The surface covered by this nanobody lay across several helices of a LysR family transcriptional regulator from Pseudomonadota, taking in a connecting loop and stretches near both ends of the chain. It offered a mixture of methionines, glutamines and charged side chains. The sequence used may represent just one domain of the protein.

The target sequence: MTDSKTLRVRVMQGETIAFGPGKADLLQAIAQTGSISGAAREMEMSYRRAWLLVEEMNRCFASPLVATATGGARGGGAAVTELGQEVLARYRRMQKKAAASIAADLRHLQGLMSAVQPEGEDDHA

The starting binder, a VHH of 115 residues: QLQLVESGGGLVQAGGSMRLSCAASRNVAYLDTGWHRQAPGKQRELVAKIHRDDTSYADSVKGRFTISRDNTKNTVYLQMNSLKVEDTAVYYCAAFGRFSGNEYWGQGTQVTVSS

Predicted complex (target, then binder):
């Protein structure tokens, strides 16, 4: 049975994903941990990747979604801005509305998919 | 690193209920965490998963099983109600990093549903 019931909503700006599930989770993890490094650790994302995602989302919006400060050996503190909190809240609402509106169709499509859930062997190549 | 330890399995009569627990060594809210099961001679199958507040279930358990997480205890639960003989399996707690691709598995706990 395939288990792909989660809808992934991405807001695009040209070829760039301005906001999507990963950036939403990263914003929330930053709000909870107070740092990019803490968020990266909880998400099992490298610090460099988390920092690049923060830089990208800050570039895609009219003002930064994450404010950073210098400090500490593991990187500075970070806070989600007022705009970041608004973007996150609206994105979560969008995702819920989209999922609810297509739930029956998604369930039908999942019934047409392979019974064996696609599972990548973690082939490190 | 992440360690996952299951508990709560055992013998239960059909129609009964049982709750499995998966204690994680750290916060797993941002990982795809859930339960898989493997009956003798069959392939391991996903039963339920949770990521943040989003949950999903195999069709065979919908309405009967509920997955949940207590972030203060880093513990994921599977409440199994209206159990059937075909639910008999070894149940494994598992977590998957969406960005790392890492897979973490518990040792498994046996659930046996007698008629």
């Amino acid at each position: 049975m395939t288990d792909s019931k989660t809808l992934r909503v991405r807001v695009m700006q040209g070829e760039t994903i301005a906001f999507g599930p990963g950036k939403a989770d990263l914003l929330q993890a930053i709000a909870q941990t107070g740092s990019i490094s803490g968020a990266a650790r909880e998400m099992e994302m490298s610090y460099r990747r988390a920092w690049l995602l923060v830089e990208e989302m800050n570039r895609c919006f009219a003002s930064p979604l994450v404010a950073t400060a210098t400090g500490g050996a593991r990187g500075g503190g970070a806070a989600v801005t007022e705009l970041g909190q608004e973007v996150l809240a609206r994105y979560r609402r969008m995702q819920k509305k989209a999922a609810a509106s297509i739930a029956a169709d998604l369930r039908h499509l999942q019934g047409l998919m392979s019974a064996v859930q696609p599972e990548g062997e973690d082939d490190h190549a | 690193q992440l360690q996952l330890v299951e508990s709560g399995g055992g013998l239960v009569q059909a129609g009964g209920s049982m709750r499995l627990s998966c204690a994680a060594s750290r916060n797993v809210a941002y990982l795809d965490t859930g339960w898989h099961r493997q009956a003798p001679g069959k392939q391991r199958e996903l039963v339920a998963k949770i990521h943040r507040d989003d949950t999903s279930y195999a069709d065979s358990v919908k309405g009967r099983f509920t997955i949940s997480r207590d972030n203060t205890k880093n513990t994921v639960y599977l409440q199994m109600n209206s159990l059937k003989v075909e639910d008999t399996a070894v149940y494994y707690c598992a977590a998957f990093g969406r960005f790392s691709g890492n897979e973490y598995w518990g040792q498994g706990t046996q659930v046996t549903v007698s008629s």

All structures and all gains or losses in binding were computed, and none was checked by experiment. Each candidate was made from the best design so far, called the parent, and compared with it.

In the starting model, all three of the binder's variable loops met the target. CDR1 lay against target residues D25, A29, Q32 and E42 through E44. CDR2 reached the target's D3, D25, Q28 and R92, while CDR3 covered its M43, E44, M45 and R49.

The first candidate carried S100Y in CDR3, and its predicted affinity declined sharply. The binder's serine had formed a hydrogen bond with target E44, whereas the tyrosine variant could not be placed reliably on the target. Tyrosine also has a hydroxyl, but holds it at the far end of a large ring, so it probably could not reproduce that short-range bond in the space available.

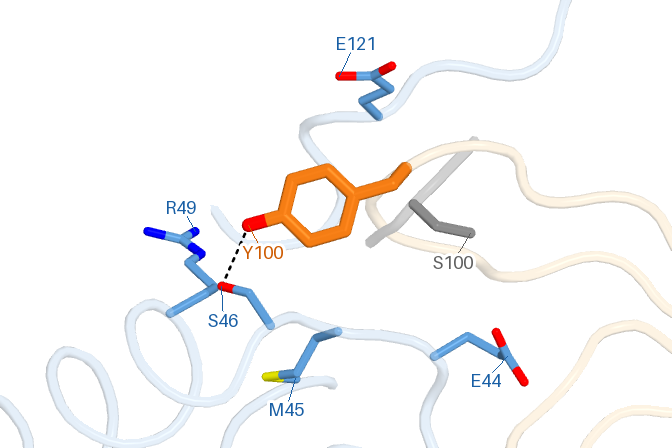
S100Y is shown near target E44, M45 and R49, with the old side chain in gray, the new one in orange and target residues in blue. The close-ups each come from a single predicted structure, whose polar contacts are dashed; some don't hold up in repeat predictions, and the text doesn't count them.

F99L, one position earlier in CDR3, yielded a binder predicted to grip the target far less firmly than the parent. The phenylalanine had rested against target M43, M45 and R49, and with leucine no dependable arrangement of the complex emerged. Methionine side chains and the flat end of arginine both pair well with aromatic rings, which suggested that hydrophobicity alone was not enough here.

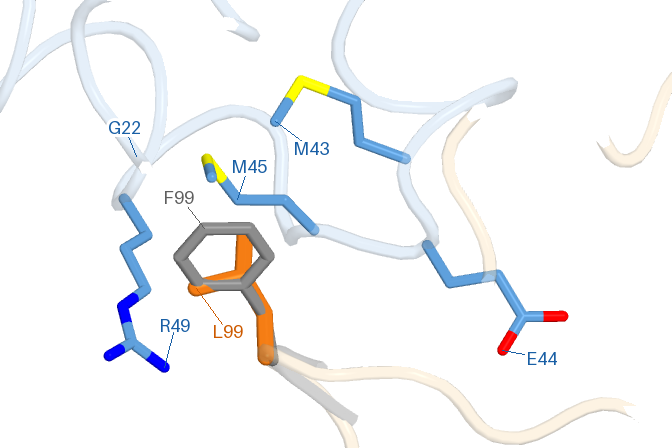
F99L is overlaid on the parent's pose, beside target M43, M45 and R49.

Following A29Q in CDR1, the binder was expected to bind more tightly. Its alanine had made no lasting contact, but the longer glutamine reached target Q32 and formed a hydrogen bond. Two glutamines are natural partners, since each amide can both donate and accept. The binder also shifted, losing the hydrogen bond from its N27 to target E42 and bringing its K49 near the similarly charged target K5. The new bond plausibly outweighed those costs, and this candidate became the parent.

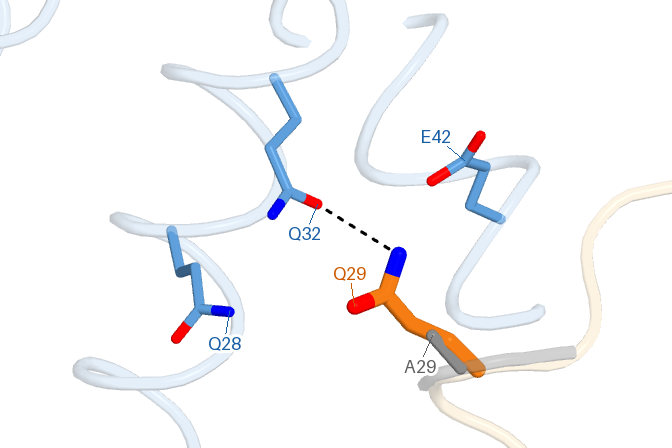
A29Q is shown with target Q28, Q32 and E42.

The next candidate combined R26S in CDR1 with R98Y in CDR3, and according to the prediction it was much worse at holding the target. Binder R26 had lain along target E44 and formed a salt bridge with it, while binder R98 had only grazed target K5, E121 and D122. The variant had no trustworthy placement. Losing the salt bridge was a reasonable explanation, although neither replacement was tested alone.

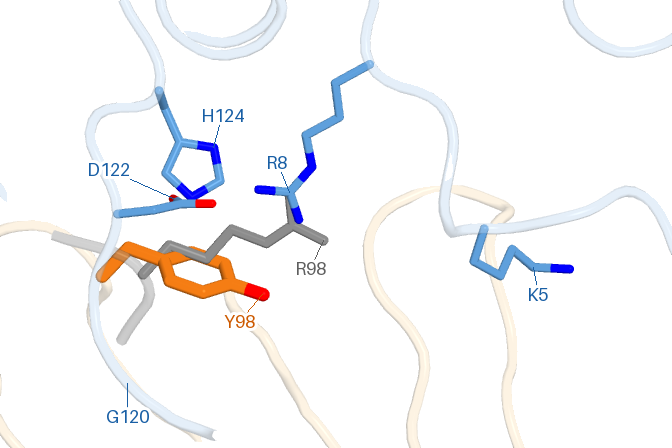
R98Y is shown with target K5, R8, D122 and H124.

For the Q29L candidate, the computed affinity fell. Leucine is roughly as large as glutamine but has no amide, so the hydrogen bond from this CDR1 position to target Q32 gave way to faint contact with target Q28 and Q32. The binder moved and picked up other interactions, including a hydrogen bond from its N27 to target E42 and a salt bridge from its R98 to target D123, but these apparently did not compensate.

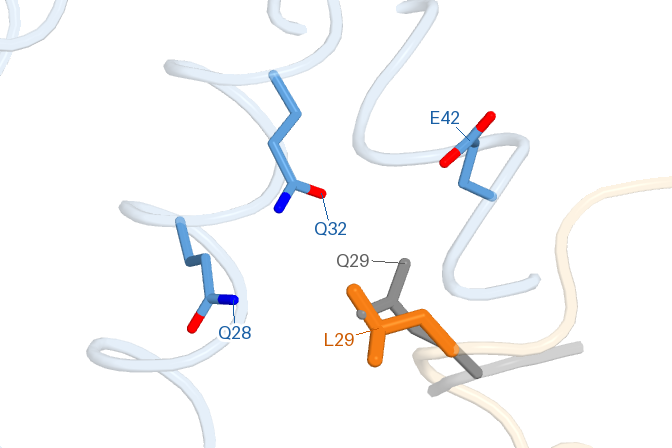
Q29L is shown beside target Q28, Q32 and E42.

Y30G in CDR1 gave a binder with a far weaker modelled grip than the parent's. The tyrosine had spread across target D25, A29, E42 and M43, forming hydrogen bonds to target Q32 and the backbone of target A29. With glycine, the binder's position became uncertain. Removing the side chain took away the means of making those contacts, and it may also have loosened the loop.

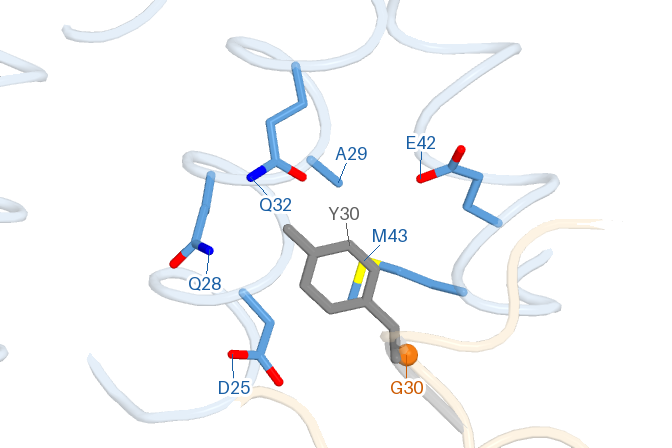
Y30G is overlaid on the parent's pose, among target D25, A29, Q32, E42 and M43.

After N102L in CDR3, the binder was predicted to bind less tightly. Asparagine and leucine alike only brushed target E44. Elsewhere, binder Y30 gained a hydrogen bond to target Q28, and binder K49 was no longer close to target K5. Both changes looked helpful, so the contacts did not explain the decline.

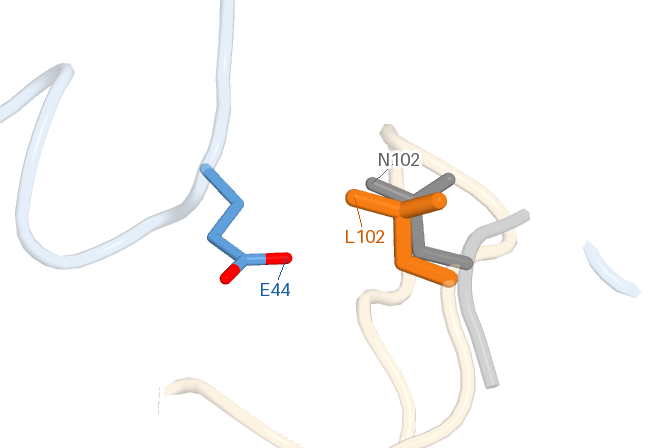
N102L is shown next to target E44.

T55L in CDR2 and F99T in CDR3, made together, left the binder much worse at holding the target in the prediction. Binder T55 had scarcely reached target M1, whereas binder F99 had nestled against target M43, M45 and H124. No convincing complex was found for the variant. A small, polar threonine seemed a poor substitute for a ring among methionines, but a contribution from T55L could not be excluded.

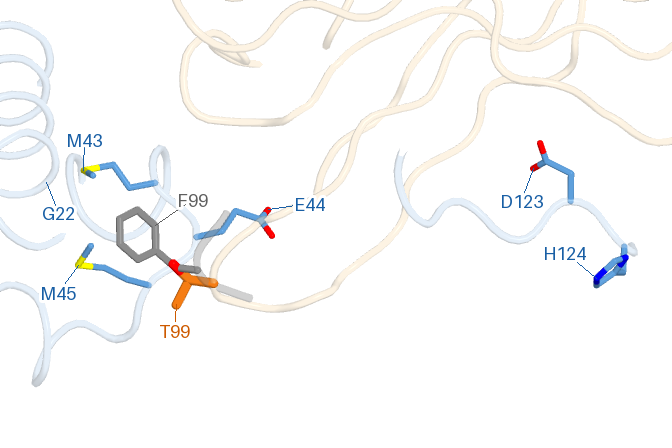
F99T is shown with target M43, M45 and H124.

For the candidate with both F96H and F99L in CDR3, predicted affinity declined. Binder position 96 went from a glancing contact with target E119 to no stable contact, and L99 kept target M45 but lost M43 and H124. As the binder shifted, its R26 stopped resting on target E44, while its Y30 gained a hydrogen bond to target Q28 and its T55 a backbone hydrogen bond to target S4. The drop was milder than for F99L alone, but the parent had changed too, so F96H could not be credited with softening it.

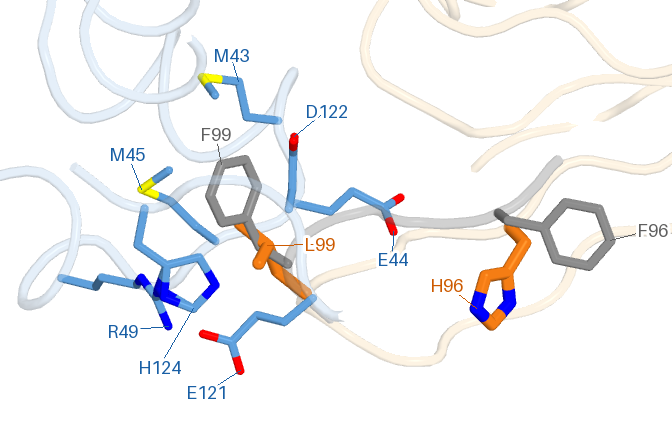
F96H and F99L are shown with target M43, M45, R49 and H124.

F99W yielded a binder expected to grip more firmly than the parent. Tryptophan retained the contacts with target M43, M45 and H124 and extended to target R49, L53 and D123. Alongside the leucine and threonine results, this suggested that the patch rewarded a broad aromatic face. Binder Y30 also gained a hydrogen bond to target Q28 and binder D54 settled against target S4, although binder R98 came near the positive target K5. This candidate, carrying A29Q and F99W, became the parent.

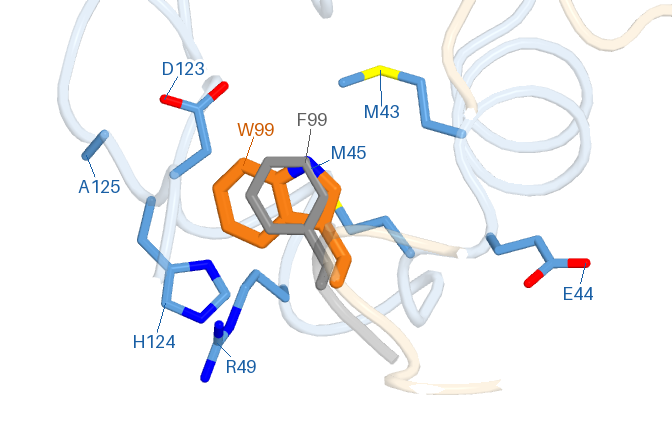
F99W is shown among target M43, M45, R49, D123 and H124.

Following Y30R, modelled binding was far less tight. The tyrosine had covered target D25, A29 and M43 and formed hydrogen bonds to the target's Q28, Q32 and A29 backbone. The arginine variant could not be positioned with any certainty. A positive charge might look attractive near the acidic target D25, but a flexible, charged chain was probably a poor cover for the neighbouring alanine and methionine.

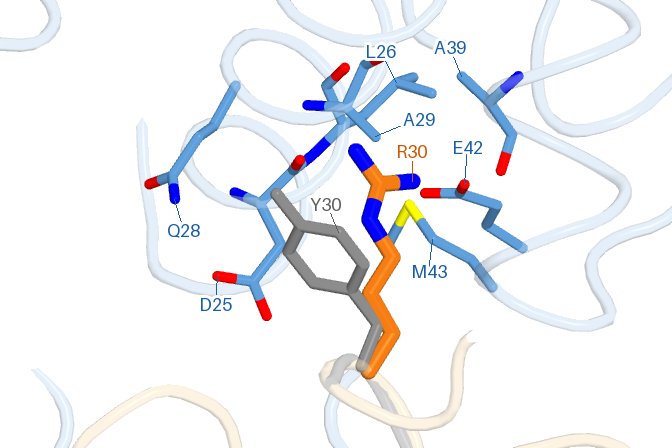
Y30R is overlaid on the parent's pose, near target D25, A29, E42 and M43.

Q29L was then tried on the parent containing W99, and the prediction made it worse at holding the target. Once more, the hydrogen bond to target Q32 dwindled to a light touch, and binder N27 regained its bond to target E42. Binder Y30 also lost its bond to target Q28, and binder W99 its contact with target D123. The same outcome in two parents strengthened the case for an amide at binder position 29.

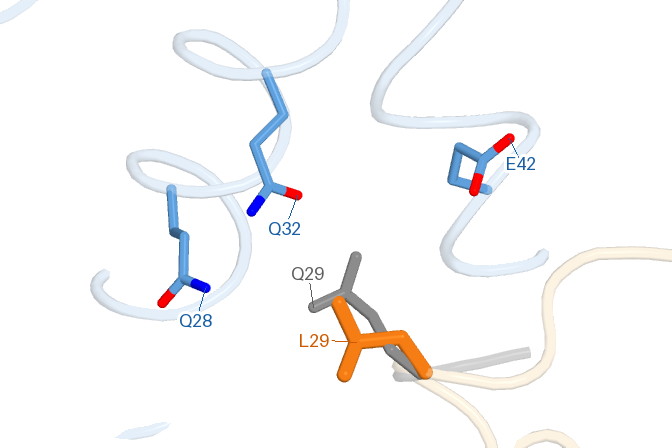
Q29L is shown with target Q28, Q32 and E42.

For the D32W candidate, altered in CDR1, computed affinity dropped steeply. The aspartate had made only marginal contact with target K5, and the tryptophan found no consistent partner. Binder R52 stopped leaning on target R92, and binder R98 parted from target K5. These changes did not clearly account for so large a loss. The negative charge may have been useful near the lysine, or the bulky ring may have disturbed the binder's loops.

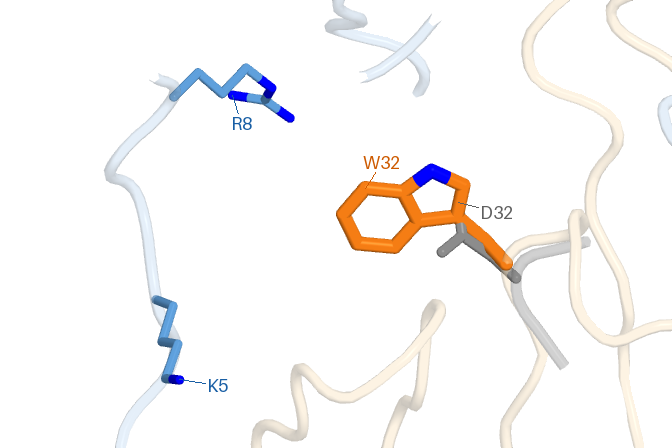
D32W is shown near target K5 and R8.

Y30L produced a binder predicted to grip much less firmly than the parent. Leucine still lay against target D25 and M43, but it no longer covered target A29 and made none of the tyrosine's hydrogen bonds. The salt bridge between binder R52 and target D25 also disappeared. As at binder position 99, a branched aliphatic side chain appeared unable to stand in for a flat ring.

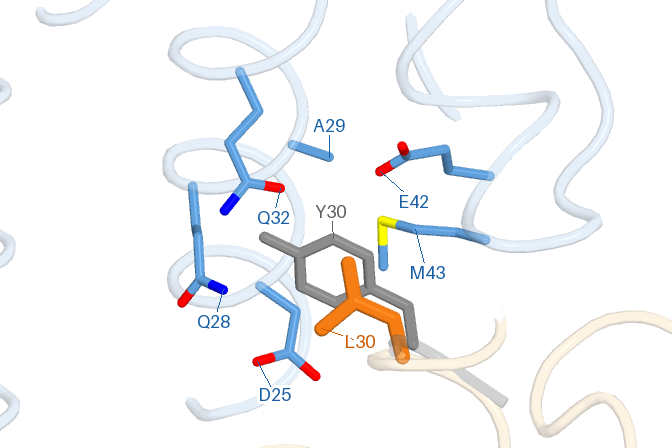
Y30L is shown with target D25, Q28, A29, Q32 and M43.

After Q29K, the binder was expected to bind less tightly. Lysine can donate hydrogen bonds, yet it only skimmed target Q28 and Q32 and did not keep the glutamine's bond to the latter. Contacts from binder Y30, D54 and R98 to target Q28, S4 and K5, respectively, were lost as well. Length and polarity thus seemed insufficient without the geometry of the amide.

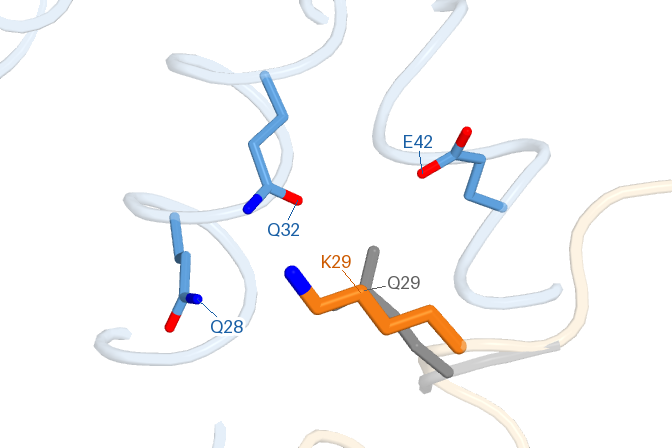
Q29K is shown beside target Q28, Q32 and E42.

Y30F in CDR1 came together with R52L in CDR2, and according to the prediction the pair made the binder better at holding the target. Phenylalanine gave up the tyrosine's hydrogen bonds but kept a ring over target D25, A29 and M43, and it also pressed against target Q28 and E42. Binder R52 had formed a salt bridge with target D25 while sitting against the positive target R92. Leucine removed both the attraction and the likely repulsion and rested on target Q28. Meanwhile, binder H51 gained a hydrogen bond to target D25, and binder D54 left target S4. Better ring packing, relief of charge repulsion or both could have produced the gain, since neither replacement was isolated. Both were carried into the new parent.

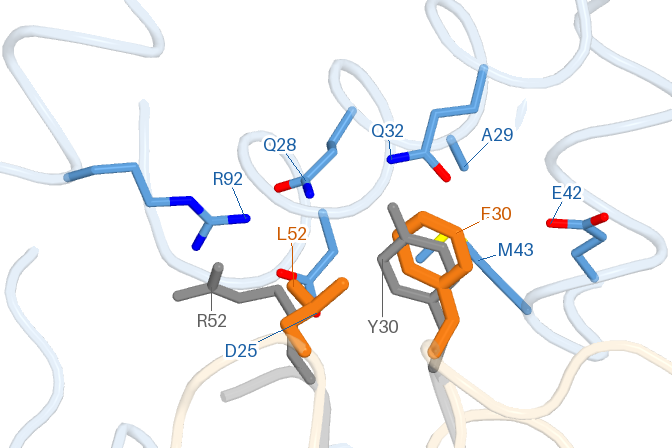
Y30F and R52L are shown with target D25, Q28, A29, M43 and R92.

For the R98H candidate, altered in CDR3, predicted affinity held about steady. The arginine had formed a hydrogen bond to target S4 and a backbone-to-backbone bond with target D122. Histidine made only slight contact with target D122, and binder S100 no longer fitted closely against target E44. Those interactions apparently added little overall, a reminder that a modelled hydrogen bond need not be an important one. The parent was kept.

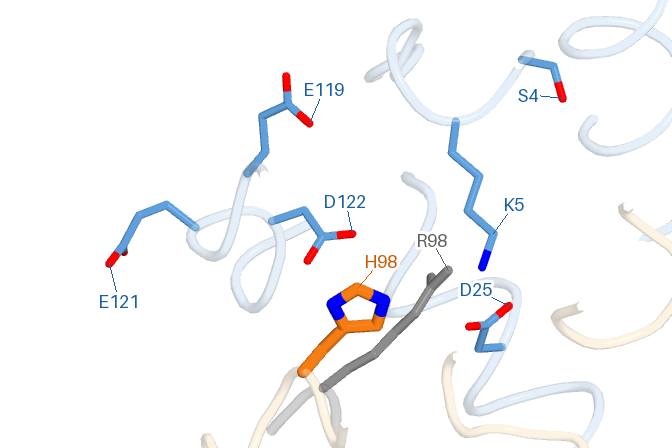
R98H is shown with target S4, K5, E121 and D122.

The best design overall carried A29Q, Y30F, R52L and F99W. It was predicted to bind far better than the starting binder, and its interface was modelled with confidence.

The final sequence: QLQLVESGGGLVQAGGSMRLSCAASRNVQFLDTGWHRQAPGKQRELVAKIHLDDTSYADSVKGRFTISRDNTKNTVYLQMNSLKVEDTAVYYCAAFGRWSGNEYWGQGTQVTVSS

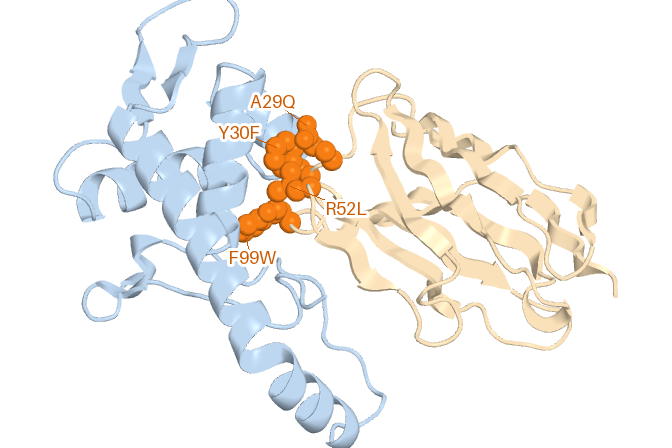
The whole final complex is shown with the target in pale blue, the binder in pale orange and the side chains that differ from the start as orange spheres.

Taken together, the predictions favored a binder with aromatic side chains at positions 30 and 99, both touching target M43. At binder position 99, tryptophan did best, covering target G22, M43, M45, R49 and H124 in the final model. At binder position 30, the ring appeared to matter more than the hydroxyl, and the preferred combination was phenylalanine there with leucine at 52, which left binder H51 to pair with target D25. At binder position 29, they favored glutamine, whose amide could bond to target Q32.

Around these positions, the favored design surrounded target E44 with a salt bridge from binder R26, hydrogen bonds from S100 and Y104, and packing from L31. It also matched binder D32 with target K5 and binder K49 with target D3, while binder position 98 tolerated histidine in place of arginine. The predictions argued against non-aromatic residues at binder positions 30 and 99, large rings at 32 and 100, leucine or lysine at 29, and leucine at 102. Less certainly, because it was changed only as part of a pair, they also argued against giving up the binder's R26.